Antibody Fv variants against a bacterial DUF4440 domain-containing protein

The target is a bacterial DUF4440 domain-containing protein: MSILAKYNAAMEAKDEAAMNEILHDDYKFTMHASGNVLGKADVIKWAMSGDIKRDKIRVLFENDEIGVEHAFVTFNDGNTEAVMAVFKYQDGKMISLETGATKIPK

The starting Fv, with its heavy chain (HC) and light chain (LC) each numbered sequentially: VH: EVQLVQSGAEVKKPGESLKISCKGSGYTFTKYVIGWVRQMPGKGLEWMGDINTKDSLTYYSEKFKVQVTISADKSISTAYLQWSSLKASDTAMYYCARKGAVNSNYYDYWGQGTLVTVSS VL: DIVMTQTPLSLSVTPGQPASISCRSSQSLRLGYLKTLLHWYLQKPGQSPQLLIYEVSKRFEGVPDRFSGSGSGTDFTLKISRVEAEDVGVYYCMQNMQGPHTFGQGTKVEIK

Modelled complex:
């Protein structure tokens, strides 16, 4: 089972233990709109919160170094974004994420 | 004790260059971003830009990105704000502030400010 | 750019009385992020800004509990339950959800 497949399953199940295994301890999520960076603990807390719902997930590319997927992400405030996500891998774990996001009008 | 100590006040003429500094102490410098904020006389606060002190990656306000250069020297825990050619409209107080590089994404401690006066 | 609009711009308060400052953003501060990065700063006369409240409602270390923050979406409030002489200065809200990071225009608080 690929790293992205495990990640997508863990996100769907809100499986905190699986997320802790998938994410590298030095995991960094860069928020392109602000330049702010979130670490592993905050990203997992967010994933468990129910604030994000992902739909129409497509894995576009994956190898041993990188994974690319597209999804529609809806937040608890009702805002939806079309998100292109690029994950990098190290030691069989996700070590970074950066995204391009397009706001979907309500 | 976390401190950000800025270089002293400057009096300059239009067209001159200037580099002001912000030295951090009492914490691990590379765990924090340094931001620069301008306050024109009698006015509010304006964000100019941020620098990640570990890798020198910078984020500029569009308003300022061709006006100034933001840099850092992590070996001496110091960030810089630099003009190649000052204008009278650059007269202002300039603050540095730190923000967590990962998490804690808010300016928690600020420098004392550097007053820059540009006049003929 | 996200415009931050503060009201009132000036406030005169009798010592011991409450004060309330409003901050409105031109866009929702929930763009793709669990935390709302809306913060409050105080600039006392002749001093640099100091952090009071981060992430809407969290008090920074050393900040008295008479300061509180609340709000969501586009509407945020700073409250001082009992104003003291040391609370005089200019209060700014600030967002760093999106670049450029922006401050409100400030609210000057004075003792009358």
């Amino acid at each position: 089972m690929s790293i992205l497949a495990k990640y997508n399953a863990a996100m769907e199940a809100k499986d905190e233990a699986a997320m802790n295994e998938i994410l590298h301890d030095d995991y960094k999520f860069t928020m392109h709109a602000s330049g702010n960076v979130l670490g592993k603990a905050d990203v997992i807390k967010w994933a468990m919160s129910g604030d994000i719902k992902r739909d129409k997930i497509r894995v576009l590319f994956e190898n041993d170094e990188i994974g690319v997927e597209h999804a529609f992400v809806t937040f608890n405030d009702g805002n939806t974004e079309a998100v292109m996500a690029v994950f990098k891998y190290q030691d069989g774990k996700m070590i970074s994420l950066e995204t391009g996001a397009t706001k979907i009008p309500k | 004790e976390v401190q950000l100590v800025q270089s002293g006040a400057e009096v300059k003429k239009p067209g001159e260059s200037l580099k002001i500094s912000c030295k951090g102490s009492g914490y691990t410098f590379t765990k924090y971003v340094i931001g620069w904020v301008r306050q024109m006389p009698g006015k509010g606060l304006e964000w100019m830009g941020d620098i990640n002190t570990k890798d020198s990656l910078t984020y500029y306000s569009e308003k300022f990105k061709v006006q100034v250069t933001i840099s850092a020297d992590k070996s001496i825990s110091t960030a810089y704000l630099q003009w190649s050619s000052l204008k009278a409209s650059d007269t202002a107080m300039y603050y540095c502030a730190r923000k967590g590089a990962v998490n804690s994404n808010y300016y928690d401690y600020w420098g004392q400010g550097t007053l820059v006066t540009v006049s003929s | 750019d996200i415009v931050m609009t503060q009201t009132p711009l000036s406030l005169s308060v009798t010592p011991g009385q409450p004060a309330s400052i409003s901050c409105r953003s031109s866009q929702s501060l929930r763009l793709g992020y669990l935390k709302t990065l809306l913060h409050w700063y105080l600039q006392k006369p002749g001093q640099s800004p100091q952090l009071l409240i981060y992430e809407v409602s969290k008090r920074f270390e050393g900040v008295p509990d008479r300061f509180s923050g609340s709000g969501s979406g586009t509407d945020f409030t700073l409250k001082i339950s009992r104003v003291e002489a040391e609370d005089v200065g200019v209060y700014y809200c600030m967002q760093n959800m999106q670049g450029p990071h922006t401050f409100g225009q400030g609210t000057k608080v004075e003792i009358k």

All structures and outcomes here are computed from predictions of the binding interface, and none is measured.

1. The first step changes LC M to Q at position 97, in CDR-L3, where the methionine only grazes target S34 (residues without an HC or LC label are the target's). The prediction is essentially unchanged, so the starting design remains the baseline. Glutamine makes the same faint contact, which suggests that swapping one flexible side chain for a more polar one matters little here.

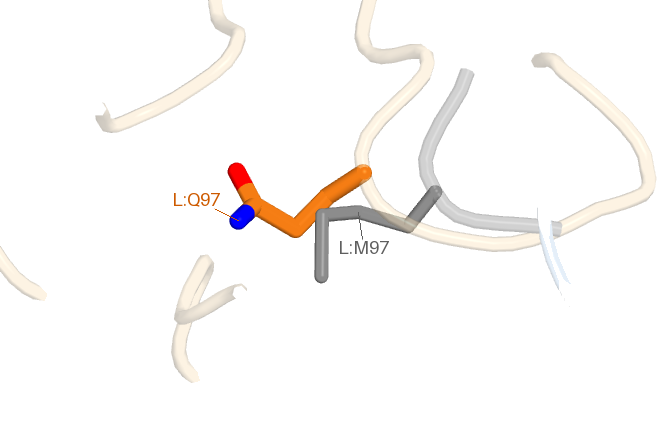
LC M to Q at position 97, with the old side chain gray and the new one orange; target residues, blue in close-ups, are too distant to be drawn here. In every panel, a dashed line is a polar contact in that particular model; some don't hold up in repeat predictions, and the text doesn't count them.

2. Next is LC R to Y at position 30, in CDR-L1, replacing an arginine that forms a salt bridge with D51. The variant comes out level with the baseline in the prediction and is not kept. Tyrosine rests against N76 instead, while LC Y33 loses its contact with L38. The new packing may roughly offset what is given up.

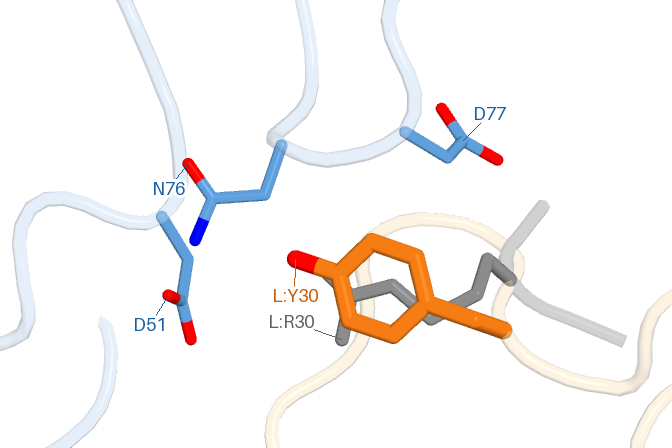
LC R to Y at position 30, with target D51, N76 and D77.

3. In CDR-H2, HC Y to T at position 59 removes a ring that lies against G35. This is predicted to destabilize the complex, and the tyrosine stays. The threonine cannot be placed with confidence, so any explanation is tentative. Glycine leaves a strand's backbone exposed, and a broad aromatic ring probably covers that surface better than a short, branched side chain can.

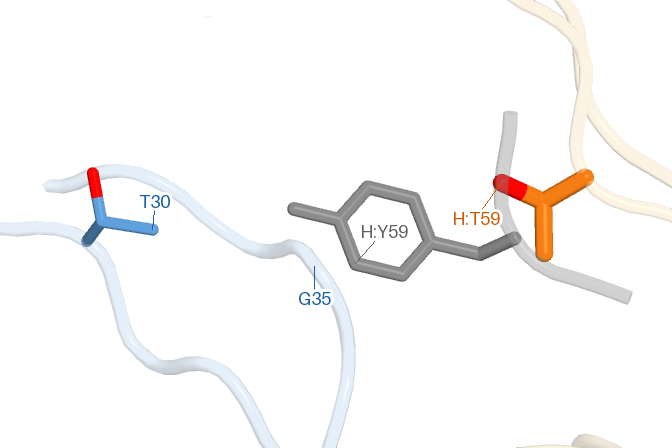
HC Y to T at position 59, with target T30 and G35.

4. This step changes HC N to S at position 103, in CDR-H3. The asparagine has a backbone-to-backbone hydrogen bond with V37 and also bonds to the backbone of G39. Serine comes out ahead in the prediction and joins the baseline. It preserves both bonds and adds one to D42. The likely reason is that its small hydroxyl fits close to the target backbone while also reaching the carboxylate, a good hydrogen bond acceptor.

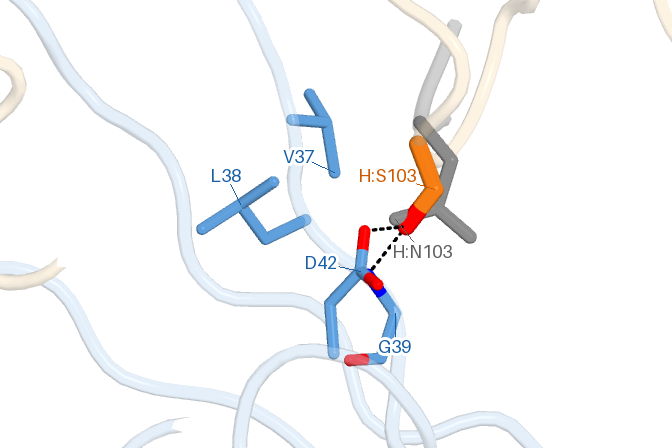
HC N to S at position 103, with target V37, L38, G39 and D42.

5. LC L to N at position 31 alters a CDR-L1 leucine that has no consistent target contact in this baseline. Predicted binding hardly moves, and leucine is retained. Asparagine brushes D77 and N79, while LC H101 stops packing against S34. Neither difference appears to count for much.

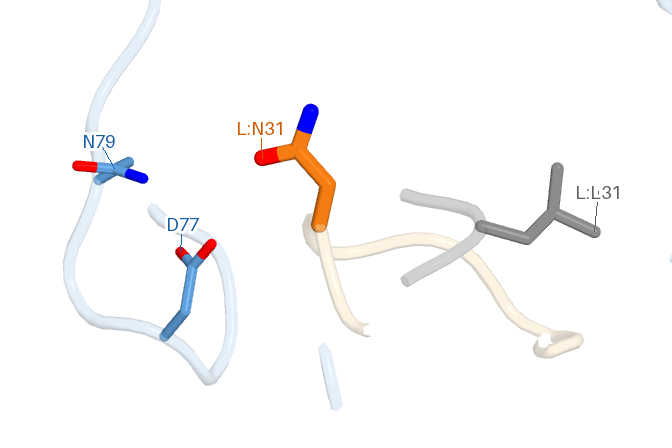
LC L to N at position 31, with target D77 and N79 and the old binder laid onto the new pose.

6. Two CDR-H3 changes come together: HC A to H at position 101 and HC S to Q at position 103. The alanine lightly touches V37, and the serine hydrogen bonds to V37, G39 and D42. The pair is predicted to diminish binding sharply and is dropped. Neither new residue has a reliable placement. Both are larger than those they replace, so crowding against the target strand is plausible, but this step cannot apportion the loss.

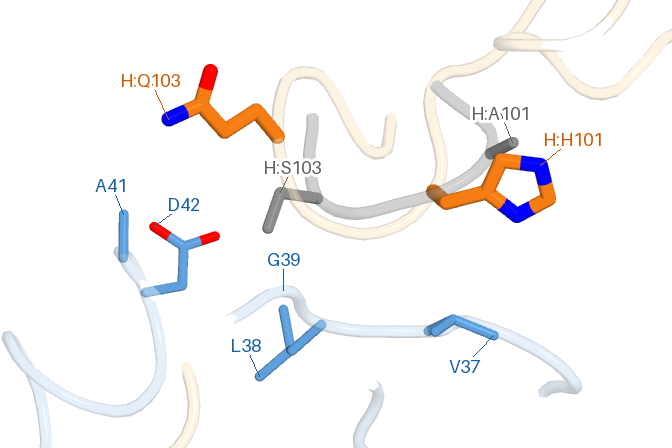
HC A to H at position 101 and S to Q at position 103, laid onto the earlier design's pose, with target V37, L38, G39, A41 and D42.

7. Here HC S to Q at position 103 is made alone, again replacing the serine bonded to V37, G39 and D42. It comes out behind in the prediction, so serine stays. Glutamine only skims V37, A41 and D42, with none of those hydrogen bonds, and LC H101 loses its packing on S34. The longer side chain probably holds the loop off the strand. The loss is smaller than in step 6, suggesting that the histidine adds a cost in that pairing.

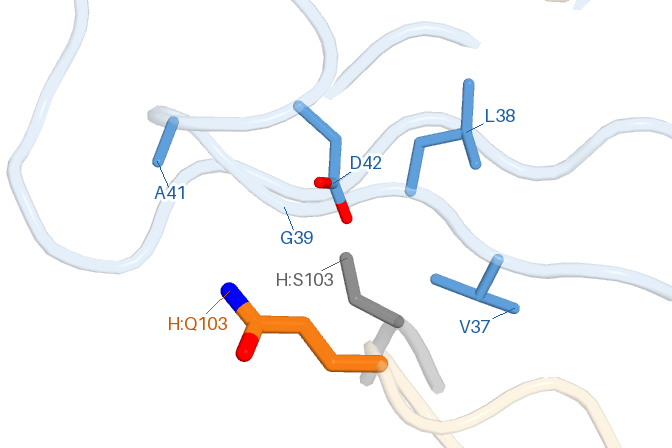
HC S to Q at position 103, with target V37, L38, G39, A41 and D42.

8. HC V to F at position 102 is paired with LC K to N at position 35. The CDR-H3 valine sits against K28 and V37, and the CDR-L1 lysine lies against D42 and forms a salt bridge with it. Together the changes are predicted to destabilize the complex, and neither is kept. Where the new side chains sit is uncertain. Phenylalanine may be too bulky, and neutral asparagine cannot replace a charge pair, so either or both could be responsible.

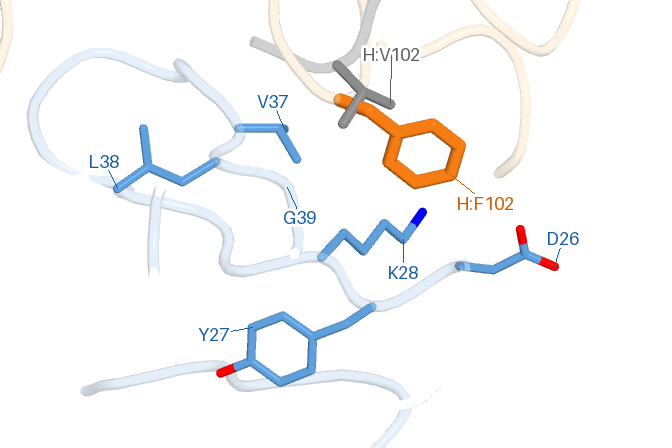
HC V to F at position 102, with target D26, Y27, K28, V37, L38 and G39.

9. LC M to T at position 97 replaces a methionine in marginal contact with A33 and S34. The prediction shows no real difference, leaving the baseline as it is. Threonine just reaches S34, and LC H101 no longer packs against that residue. Like glutamine, this polar side chain seems to offer the target nothing new.

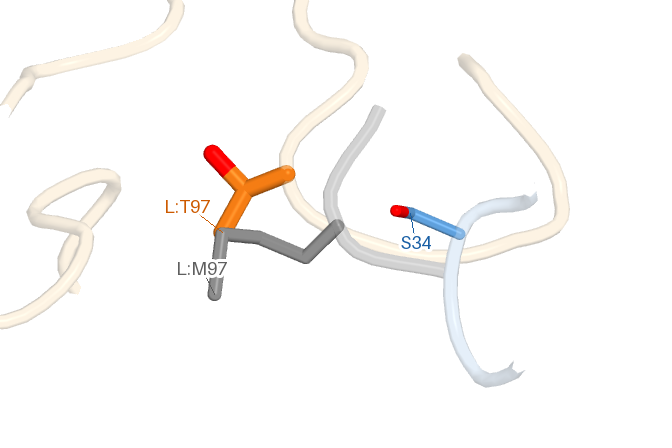
LC M to T at position 97, with target S34.

10. This step combines HC S to L at position 103 with LC R to K at position 30. The serine bonds to V37, G39 and D42, while in this baseline the arginine lies against F75 and pairs with E81. The variant falls far behind in the prediction and is set aside. Neither replacement is positioned with confidence. Leucine has no hydroxyl for D42, and lysine may not reproduce arginine's contacts, but neither change is tested alone.

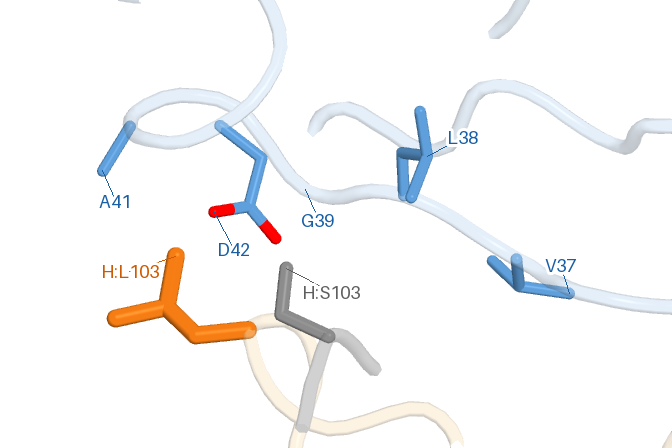
HC S to L at position 103, with target V37, L38, G39, A41 and D42.

11. HC S to Y at position 103 exchanges the same serine, with its bonds to V37, G39 and D42, for an aromatic residue. The change is predicted to diminish binding and is not carried forward. The tyrosine's placement is unresolved. It has a hydroxyl too, but at the far end of a large ring. Taken with asparagine and glutamine, this suggests that the site needs a polar group close to the backbone.

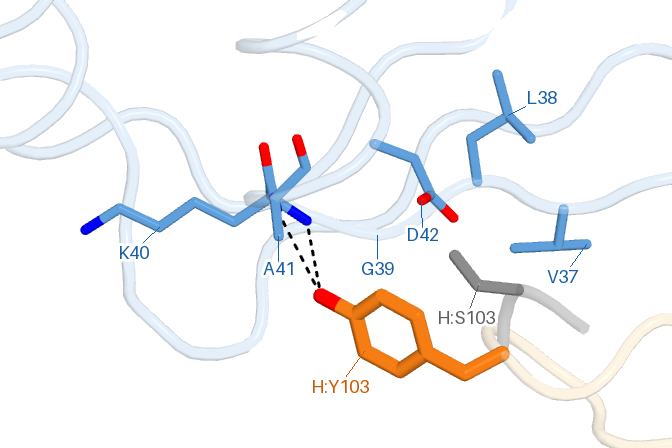
HC S to Y at position 103, with target V37 through D42.

12. Back in CDR-L3, LC M to Y at position 97 replaces the methionine that grazes A33 and S34. This is predicted to boost binding greatly, and the variant becomes the baseline. The tyrosine itself only brushes S34, so its direct contacts do not explain the gain. Elsewhere, LC L31 now packs against W46 and LC Y33 against S49 and G50, although HC N105 loses a hydrogen bond to the V37 backbone. The ring may help position CDR-L1 in a way that methionine, glutamine and threonine do not.

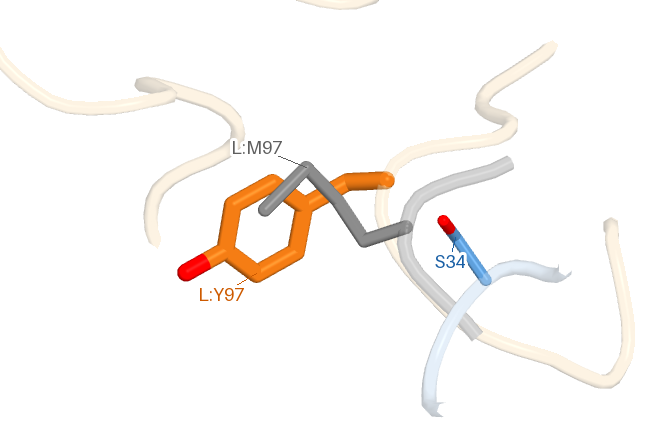
LC M to Y at position 97, with target S34.

13. HC K to D at position 54 reverses a charge in CDR-H2. The lysine lies near the similarly charged K28 in the starting design, but has no persistent target contact in the current baseline. The two variants tie in the prediction, and lysine remains. Aspartate finds no steady partner either, probably because this position is too peripheral to hold a salt bridge.

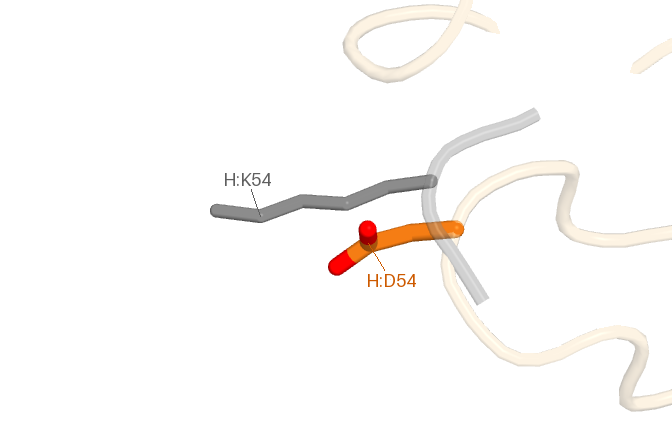
HC K to D at position 54, with no target residue near enough to be drawn.

14. LC L to F at position 37 comes with LC G to L at position 99. The CDR-L1 leucine just reaches N36, and the CDR-L3 glycine shares a backbone hydrogen bond with A33. The pair is predicted to stabilize the complex, and both enter the baseline. LC F37 still only grazes N36, whereas LC L99 keeps the backbone bond and adds packing against A33 and S34. HC N105 also regains its bond to the V37 backbone, and LC N96 gains one to N36. Better coverage of the target loop is a plausible reason, though neither change can be credited separately.

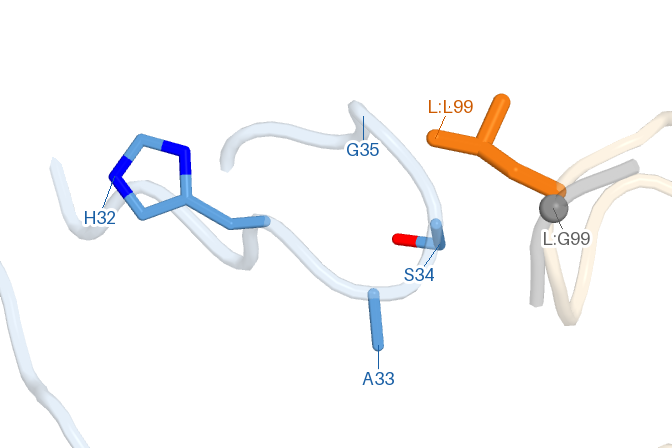
LC G to L at position 99, with target H32, A33, S34 and G35.

15. LC L to Y at position 31 changes a leucine that now nestles against M31 and W46. Tyrosine comes out behind in the prediction, so leucine is kept. The ring touches both residues and F75 as well, but LC L34 loses its contact with K45. A larger side chain may gain surface for itself while nudging the rest of CDR-L1 out of place.

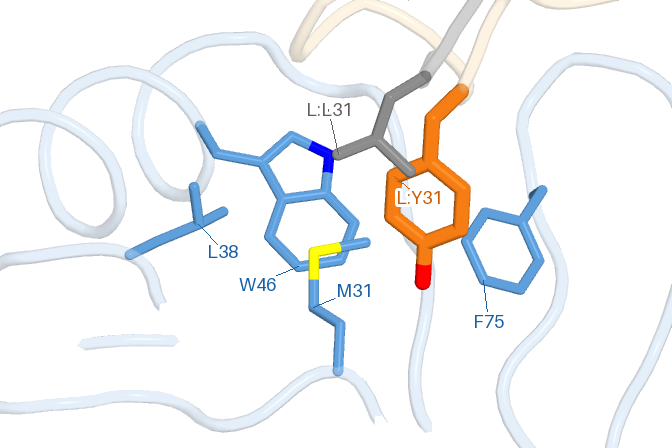
LC L to Y at position 31, with target M31, L38, W46 and F75.

16. The changes here are HC V to N at position 102 and LC G to Y at position 32. The valine packs against K28 and V37, and the CDR-L1 glycine lightly contacts W46 and D51. The combination is predicted to diminish binding, and the baseline stands. Asparagine only skims K28, V37, G39 and K40, while tyrosine lies against W46, F75 and D77. HC A101 gains packing on V37, and LC Y33 loses G50. Losing valine's nonpolar fit may outweigh the additions, but replacing a flexible glycine could also carry a cost.

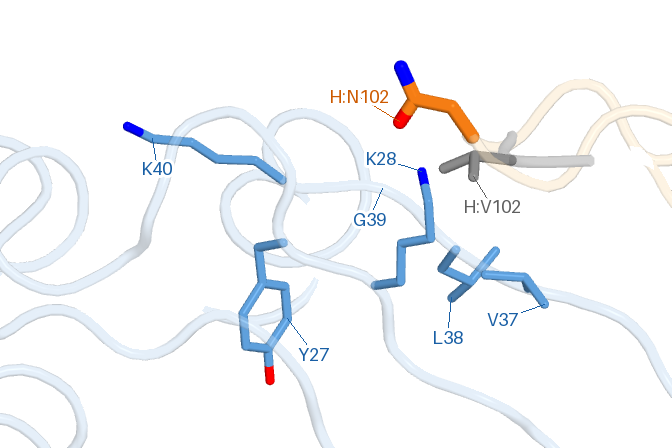
HC V to N at position 102, with target Y27, K28 and V37 through K40.

17. HC K to E at position 54 is combined with LC Y to A at position 33. The lysine is again near the like charge of K28, and the CDR-L1 tyrosine covers S49, G50, D51 and N76, hydrogen bonding to the last. Predicted binding is about the same, and neither change is adopted. Glutamate makes no lasting contact, while alanine sits against D51 and bonds to it through its own backbone. The ring may be dispensable, or its loss may be offset by the new bond or by reduced charge repulsion.

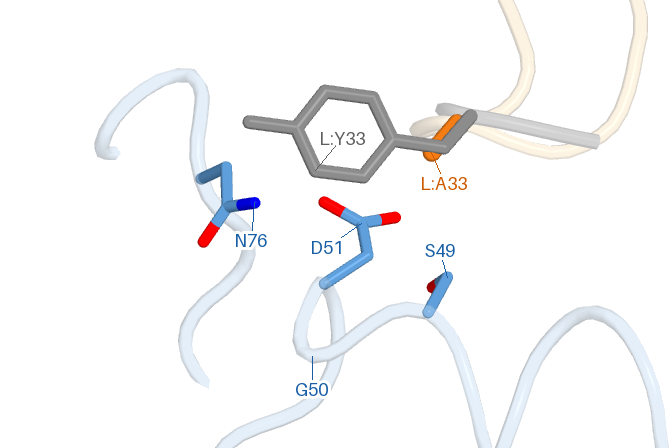
LC Y to A at position 33, with target S49, G50, D51 and N76.

18. LC L to I at position 34 reshapes a CDR-L1 side chain that rests on L38, D42, K45 and W46. The variant draws even in the prediction, so leucine stays. Isoleucine keeps the helix contacts at D42, K45 and W46 but misses L38, and LC Y33 loses its packing on G50. This patch appears to accept either branching pattern in a hydrophobic residue of this size.

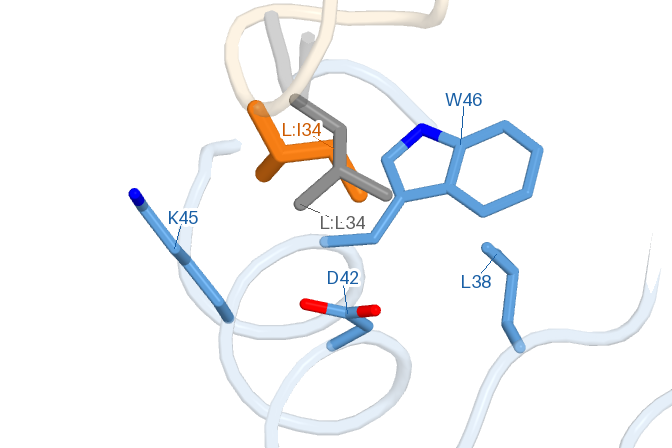
LC L to I at position 34, with target L38, D42, K45 and W46.

The best design overall is the baseline from step 14, which comes out far ahead of the start in the prediction and has a confidently modelled interface. It carries HC N to S at position 103, LC L to F at position 37, LC M to Y at position 97 and LC G to L at position 99.

Its sequence is: VH: EVQLVQSGAEVKKPGESLKISCKGSGYTFTKYVIGWVRQMPGKGLEWMGDINTKDSLTYYSEKFKVQVTISADKSISTAYLQWSSLKASDTAMYYCARKGAVSSNYYDYWGQGTLVTVSS VL: DIVMTQTPLSLSVTPGQPASISCRSSQSLRLGYLKTFLHWYLQKPGQSPQLLIYEVSKRFEGVPDRFSGSGSGTDFTLKISRVEAEDVGVYYCMQNYQLPHTFGQGTKVEIK

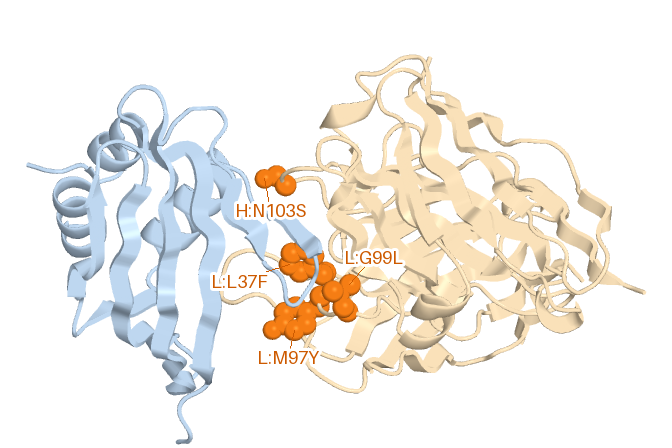
The whole final complex, with the target pale blue, the binder pale orange and the side chains that differ from the start as orange spheres.

For this target, the predictions favor a binder that hydrogen bonds along the stretch from A33 to G39 and reaches D42 on the neighboring helix. The clearest preference is for a small polar residue at HC position 103, where serine does best among those tried. HC K99, HC N105, LC N96 and LC H101 supply further hydrogen bonds, though they are never varied, and LC K35 offers a positive charge to D42.

Around that polar center, the predictions favor well-fitted packing: tyrosine at HC position 59 over G35, leucine at LC position 31 against M31 and W46, and leucine or isoleucine at LC position 34 on the helix. Tyrosine at LC position 97 gives the largest predicted gain, apparently indirectly. LC F37 and LC L99 are favored as a pair, and the case for keeping the compact HC V102 also rests on paired changes.

The changes to avoid, by these predictions, are long or bulky residues at HC position 103, threonine in place of the ring at HC position 59, and tyrosine at LC position 31. Reversing the charge at HC position 54 brings no evident benefit, and extra contacts at one residue are best judged alongside what its neighbors lose.